The target is a bacterial Fido domain-containing protein. Its site combines a largely hydrophobic helical surface with an adjoining loop that offers backbone groups for hydrogen bonding.

Target sequence: MKRSPASNLGSVKYLTAQDILILHVRAIDETGGLHGVREVALLASAAERPKMRFGRKELYPGVFGKAAAYFDSVARHHVFVDGNKRTAVLAAARFLFLNGDELTAANGEVEKFALAVATGKIDMSKSARWFRRHTKKSKRGRPRVRPQAVSGRP

The starting design, a 78-residue minibinder: MKKEEVLNAKSPKEVLKLFSHMLASKEYEEALEVYKELLKNKEIMKKFSKEEKKNLKAYVEVAKEAIKEIKKKEKENQ

In silico complex, binder last:
């Protein structure tokens, strides 16, 4: 299913560095490993990357591109001492959820994808397509965030 | 209360976990106070590897940056 950036007229809801940190803490508490941020700049960069622009153009247009940017930043650049792949999944999934999409991939599919991203085998455009193919609208009828997504509008 | 938990911590792993939770709870000033007290505890600090000290300092920097942003926003609203 192909999605256009113009179909979501509301503002994008982004994660903060604090949000990503909370997801790391949850991942480690629930599944084990070591707590720790490697550098504050890496955490800050992960939060800002999906917002980046080159001139007037977004570097990562659309929610799936932005989800991929969160994922890549955490999984490939090792923001944390441990749990980077797990945290990357949670960050991308949380971002998608805030913006009306729900990650539907099974855990095995997610683990395989996370490894491929972390080892550099999948580029950003392939990551965005993967998220698009493994999400669905999270609403039972209407988006909670924006009511403007009404089909048939003149 | 977090100060007492850190002073009773038995390992660097436990200390880093406590800091993670303080930051996740936005207890930034408390984290800085606890760090100052932790540095006085030579016995626990001897147990930290070079990497673990670096990670602890990174958490301290997260707290410092968060406090700076809070104060900046408060000043802009005055």
């Amino acid at each position: 299913m192909k999605r256009s950036p113009a179909s979501n007229l509301g503002s994008v809801k982004y994660l903060t560095a604090q949000d990503i940190l909370i997801l790391h803490v949850r991942a480690i508490d629930e599944t084990g490993g070591l707590h720790g941020v490697r550098e504050v700049a890496l955490l800050a960069s992960a939060a800002e990357r999906p917002k980046m622009r080159f001139g007037r153009k977004e570097l990562y247009p659309g929610v799936f591109g932005k989800a991929a940017a969160y994922f890549d930043s955490v999984a490939r650049h090792h923001v944390f001492v441990d749990g980077n792949k797990r945290t990357a999944v949670l960050a991308a999934a949380r971002f998608l959820f805030l913006n009306g999409d729900e990650l539907t991939a099974a855990n095995g599919e997610v683990e395989k994808f996370a490894l491929a991203v972390a080892t550099g085998k999948i580029d950003m455009s392939k990551s965005a397509r993967w998220f698009r193919r493994h999400t669905k609208k999270s609403k039972r009828g209407r988006p909670r965030v924006r009511p403007q997504a009404v089909s048939g509008r003149p | 209360m977090k100060k007492e938990e850190v002073l009773n911590a038995k390992s660097p792993k436990e200390v880093l976990k406590l800091f993670s939770h303080m930051l996740a709870s936005k207890e930034y000033e408390e984290a800085l106070e606890v760090y100052k007290e932790l540095l006085k505890n030579k016995e626990i600090m001897k147990k930290f590897s070079k990497e673990e000290k670096k990670n602890l300092k990174a958490y301290v920097e997260v707290a410092k940056e968060a406090i700076k942003e809070i104060k900046k926003k408060e000043k802009e609203n005055q």

The helical part includes target Q18, L21, I22, V25, D29, V40 and L43, and the loop runs from G33 to E39, with V81 nearby. The binder engages these mainly through its second and fifth helices. All structures and outcomes here come from computation, and none from experiment. Each variant is built on and compared with the incumbent, the best design so far.

## Variant 1

H21R/N55L is predicted to be severely damaging. In the starting design, binder H21 (helix 2) packs on target V25 and hydrogen-bonds to D29, while binder N55 (helix 5) rests on target V81. Arginine could in principle pair with aspartate, but the variant has no reliable pose in which to check this.

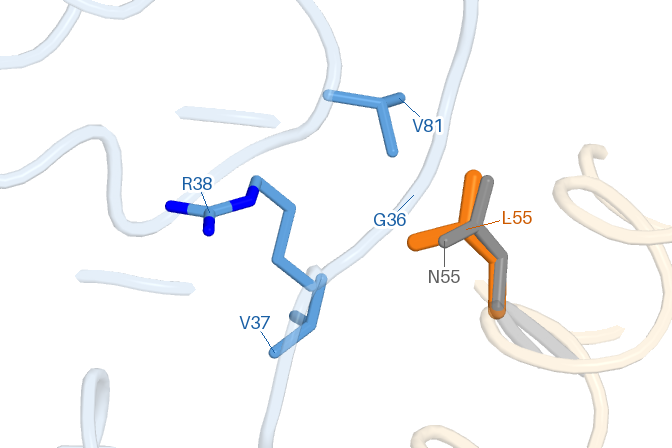
N55L overlaid on the earlier pose near target G36, V37, R38 and V81, with the old side chain gray, the new one orange and target residues blue. Here and below, any dashes link polar atoms that lie close in one sampled model; the text counts only contacts that most of the models share.

## Variant 2

With K17I/S20Q, predicted affinity falls sharply. Both original helix 2 residues lie against target H35, and binder S20 also hydrogen-bonds to it. The model cannot place the variant with confidence; branched isoleucine or the longer glutamine may fit poorly around the histidine.

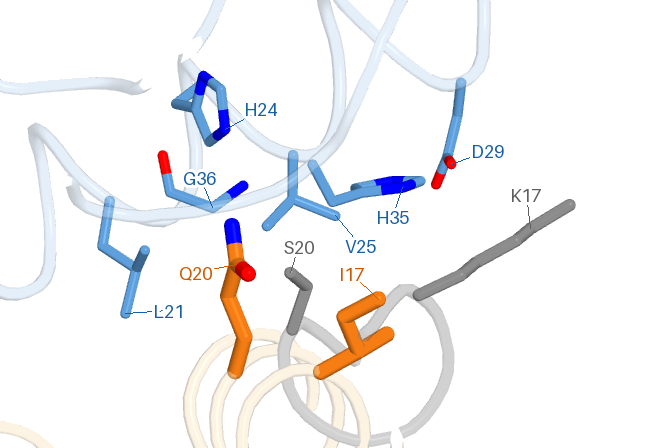
K17I and S20Q with target L21, H24, V25, D29, H35 and G36.

## Variant 3

L23Q/Y59F greatly reduces predicted binding. Binder L23 packs on target L21, and binder Y59 hydrogen-bonds to the backbone of target G36. The edits make a hydrophobic contact polar and remove the tyrosine hydroxyl. Either could explain why no dependable pose emerges.

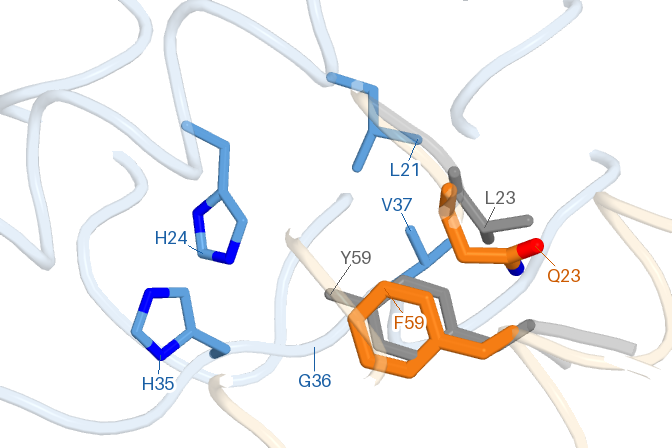
L23Q and Y59F with target L21, H24, H35, G36 and V37.

## Variant 4

For A24F/K26P, the modelled interface deteriorates badly. Binder A24 sits on target V25 and bonds through its backbone to Q18, which the binder's loop residue K26 also touches. The variant's placement is uncertain. Phenylalanine may crowd the end of helix 2, or proline may distort the following turn.

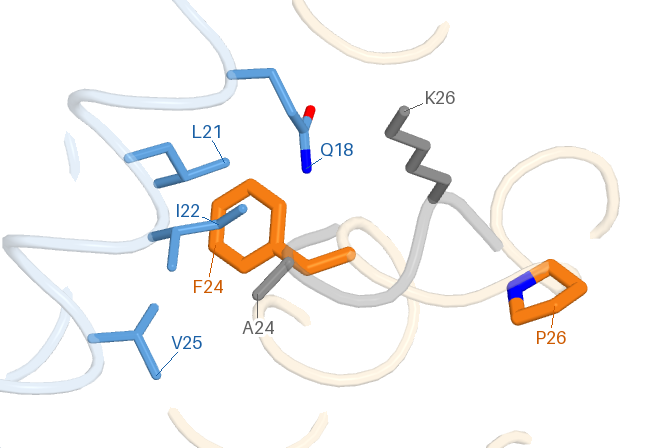
A24F and K26P overlaid on the earlier pose, with target Q18, L21, I22 and V25.

## Variant 5

H21I alone gives much lower predicted affinity, and no trustworthy pose. Isoleucine might suit target V25, but it cannot replace the histidine's hydrogen bond to target D29. Together with variant 1, this suggests that the position wants both the shape and the polarity of histidine.

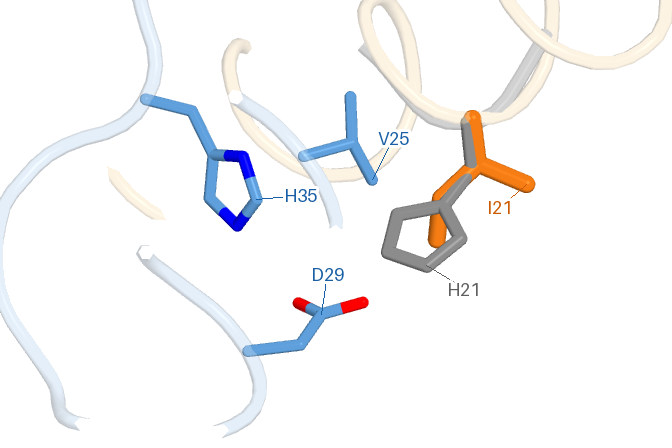
H21I overlaid on the earlier pose, with target V25, D29 and H35.

## Variant 6

K2Y is predicted to be advantageous and becomes the incumbent. Neither lysine nor tyrosine at this helix 1 position makes a lasting contact with the target, and binder N55 loses its packing on target V81. The contacts do not explain the gain.

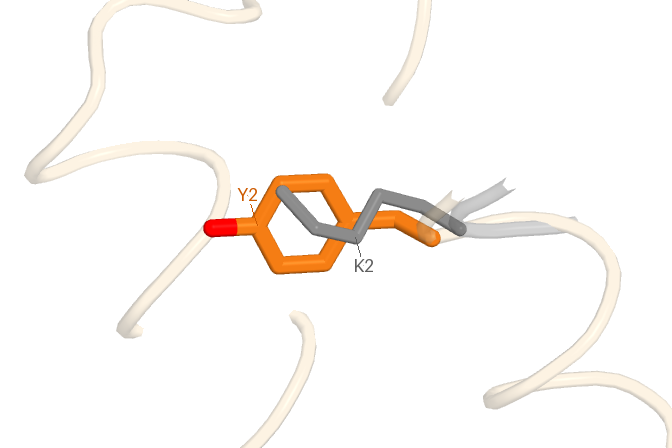
K2Y, with no target residue close enough to draw.

## Variant 7

Predicted binding is heavily reduced by L23T/V62K. In the incumbent, binder L23 covers target L21, and binder V62 (helix 5) packs on target V40 and L43. Shortening one side chain and charging the other plausibly undermines this hydrophobic packing, though no credible pose is available to show it.

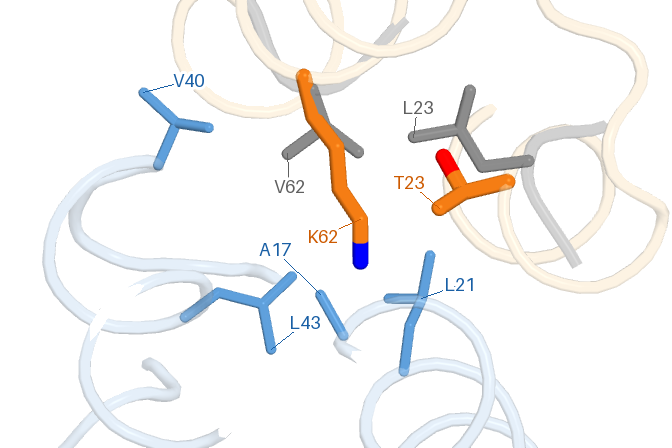
L23T and V62K overlaid on the earlier pose, with target A17, L21, V40 and L43.

## Variant 8

H21M/E61V makes predicted affinity far lower, leaving the binding mode unresolved. Methionine cannot reproduce the bond from binder H21 to target D29, which echoes variant 5. Valine also replaces binder E61 where it lies on target V40, so the cause may be shared.

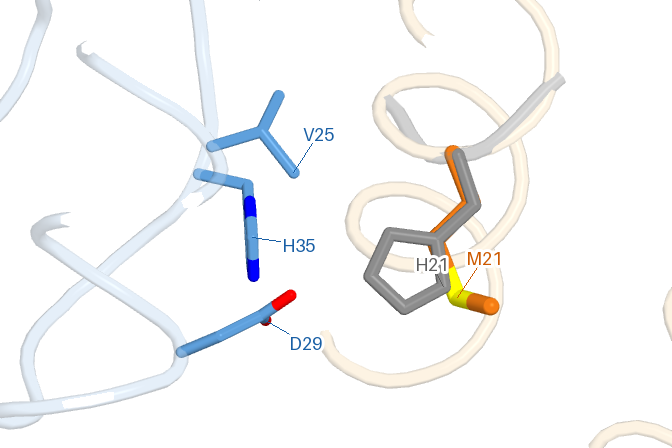
H21M overlaid on the earlier pose, with target V25, D29 and H35.

## Variant 9

K17H/A58H is predicted to be very damaging. Binder K17 leans on target H35, and binder A58 (helix 5) only grazes target V37 through V40. No convincing pose is found. A ring at position 58 may be too large, or the lysine's flexible chain may be missed.

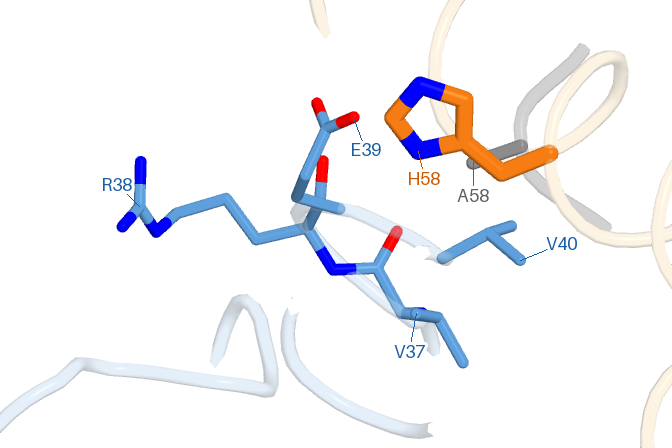
A58H with target V37, R38, E39 and V40.

## Variant 10

Under N55L/A58F, predicted affinity drops steeply. Binder N55 and A58 both lightly brush the target loop around V37 and R38. Their bulkier, nonpolar replacements offer its backbone no hydrogen bonds, which may be why the model settles on no clear pose.

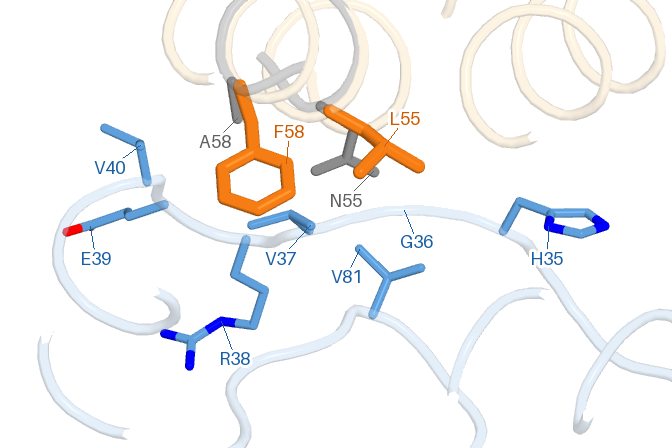
N55L and A58F overlaid on the earlier pose, with target H35 through V40 and V81.

## Variant 11

K26F reduces predicted binding. Like the lysine, the phenylalanine packs on target Q18, and it reaches I22 as well. However, the backbone of binder A24 loses its hydrogen bond to Q18, suggesting that the extra packing does not repay a disturbed polar contact.

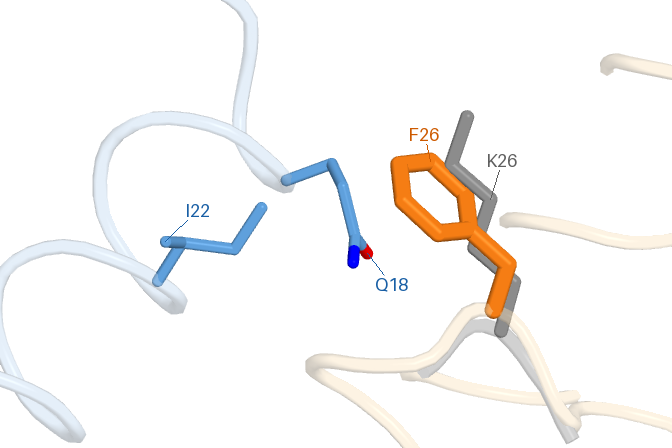
K26F with target Q18 and I22.

## Variant 12

The modelled interface deteriorates severely with L23E/E61I. Glutamate puts a charge where binder L23 met target L21, and isoleucine replaces binder E61 beside target V40. As with the other polar replacements for L23, the pose is unreliable, although each came with a second edit.

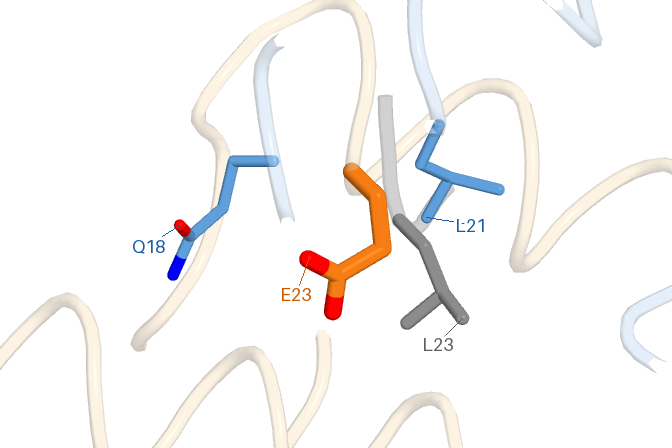
L23E with target Q18 and L21.

## Variant 13

K26M/E61I lowers predicted affinity by a wide margin. Binder I61 keeps the packing on target V40, and binder K54 gains a salt bridge to target E39. But M26 only skims target Q18, and the A24 backbone bond to Q18 disappears, as in variant 11. That loss may contribute, though the effect of E61I is not separated.

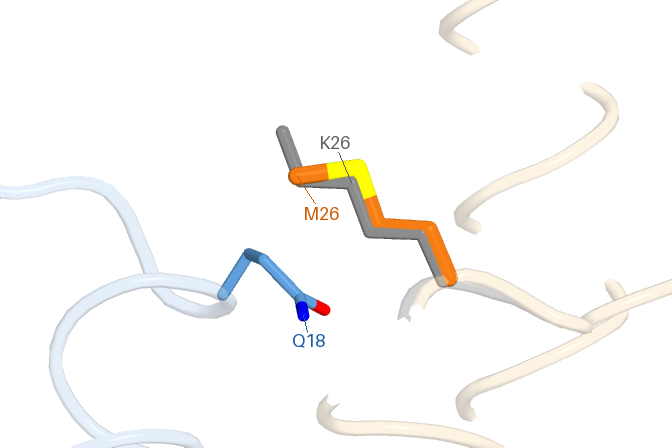
K26M near target Q18, with the old binder laid onto the new pose.

## Variant 14

Predicted binding is much reduced for K17S/A58S. Binder S17 still touches target H35, S58 adds hydrogen bonds to the backbone of target V37 and R38, and binder H21 gains packing on target V25. These contacts look favorable and do not account for the outcome.

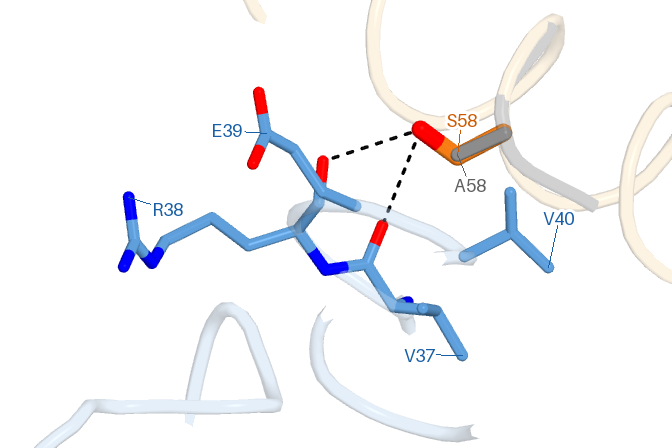
A58S with target V37, R38, E39 and V40.

## Variant 15

With S25N/V62I, predicted affinity rises, and both edits join K2Y in the incumbent. Binder position 25 has no persistent target contact before or after. Binder V62 packed on target V40 and L43, whereas I62 packs on V37 and V40; binder H21 also gains packing on target D29. The larger hydrophobic side chain may fit better between the valines, but neither edit is tested alone.

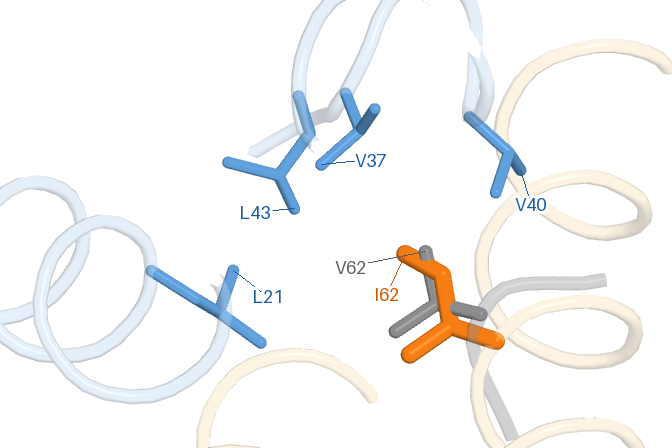
V62I with target L21, V37, V40 and L43.

## Variant 16

S20L/K26Q is predicted to be highly damaging. Leucine removes the hydroxyl that bonds binder S20 to target H35, and glutamine replaces binder K26 beside target Q18. The complex cannot be modelled with confidence. As in variant 2, a larger residue at position 20 may lack room.

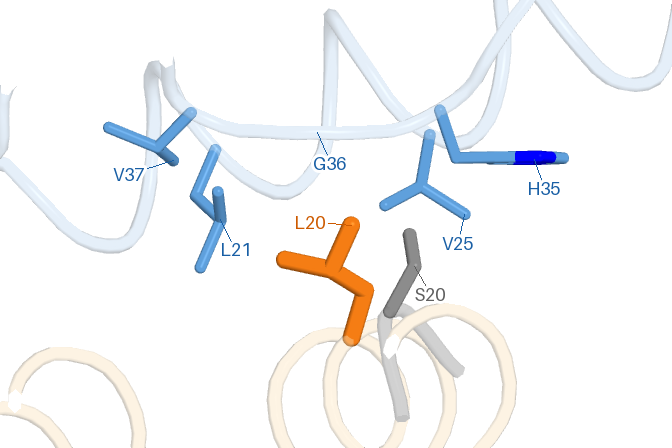
S20L with target L21, V25, H35, G36 and V37.

## Variant 17

A24L sends predicted affinity far lower. Binder A24 packed on target V25, and leucine extends this to I22 and R26. Binder S20 gains target V25 and binder I62 gains target L21 and L43, but binder K26 leaves target Q18. The added bulk probably shifts the binder into a poorer fit, so more contact need not mean a better interface.

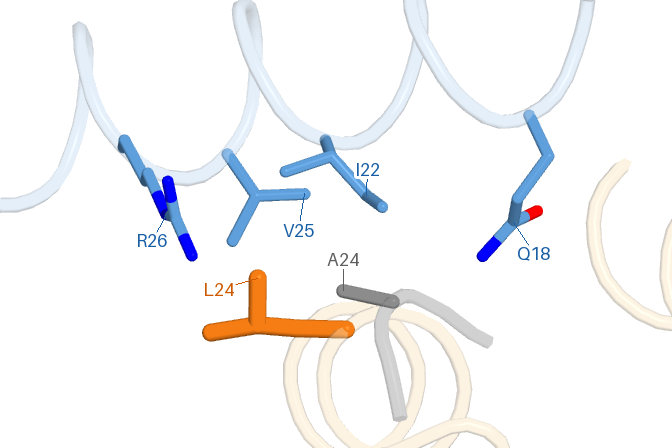
A24L with target Q18, I22, V25 and R26.

## Variant 18

A58N/E61K improves predicted binding, and both edits are kept. Where binder A58 hardly reached target V37 and V40, N58 hydrogen-bonds to the backbone of V37 and R38 and packs on V40. Binder K61 retains the packing on V40, while binder Y59 loses its contact with V37.

An amide suits exposed backbone, and lysine may suit the neighborhood of acidic target E39. Neither can claim the gain alone, especially since S58 bonded to the same backbone in variant 14.

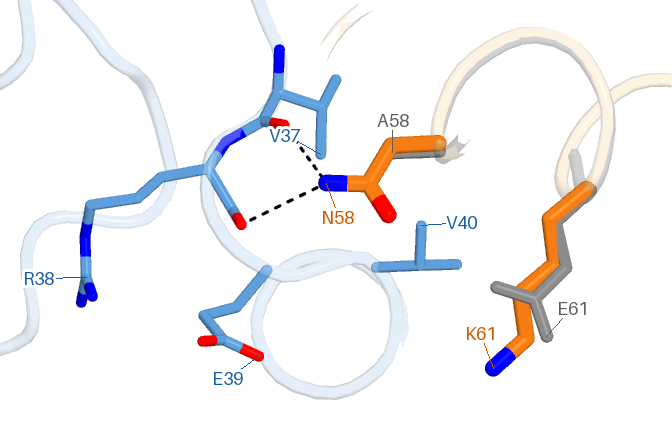
A58N and E61K with target V37, R38, E39 and V40.

## What the target wants

The best design carries K2Y/S25N/A58N/E61K/V62I. Its predicted binding is greatly improved over the start, and its interface is modelled with confidence.

Final sequence: MYKEEVLNAKSPKEVLKLFSHMLANKEYEEALEVYKELLKNKEIMKKFSKEEKKNLKNYVKIAKEAIKEIKKKEKENQ

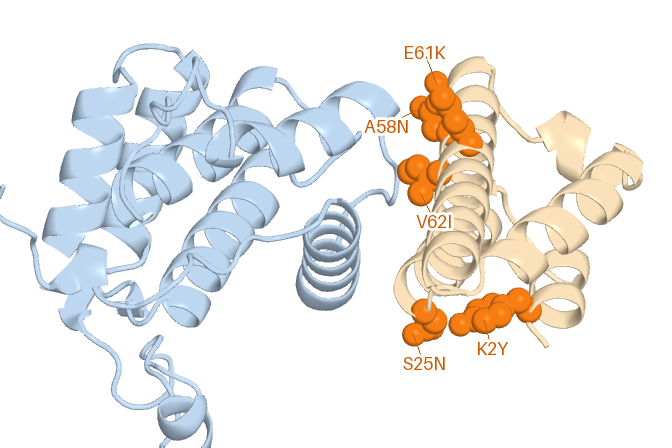
The final complex, with the target pale blue, the binder pale orange and side chains that differ from the start as orange spheres.

On binder helix 2, the predictions favor keeping K17 and the small hydroxyl of S20 against target H35, histidine at 21 for target D29, leucine at 23 for target L21, and a small alanine at 24 against target V25. Binder K26, Y28 and the backbone of L23 and A24 surround target Q18. The evidence is most direct for binder H21, A24 and K26, each of which is edited alone.

On helix 5, the predictions favor polar groups facing the target loop. In the final model, binder N55, N58 and Y59 hydrogen-bond to its backbone between H35 and R38, and binder K54 forms a salt bridge with target E39. Beside them, binder K61 lies on target V40, and hydrophobic I62 on V37 and V40.

The predictions argue against added bulk at binder position 24 and against disturbing the contacts with target Q18 or D29. With less certainty, because the edits come in pairs, they also disfavor larger residues at binder position 20, polar ones at 23, leucine at 55, rings at 58 and a charge at 62.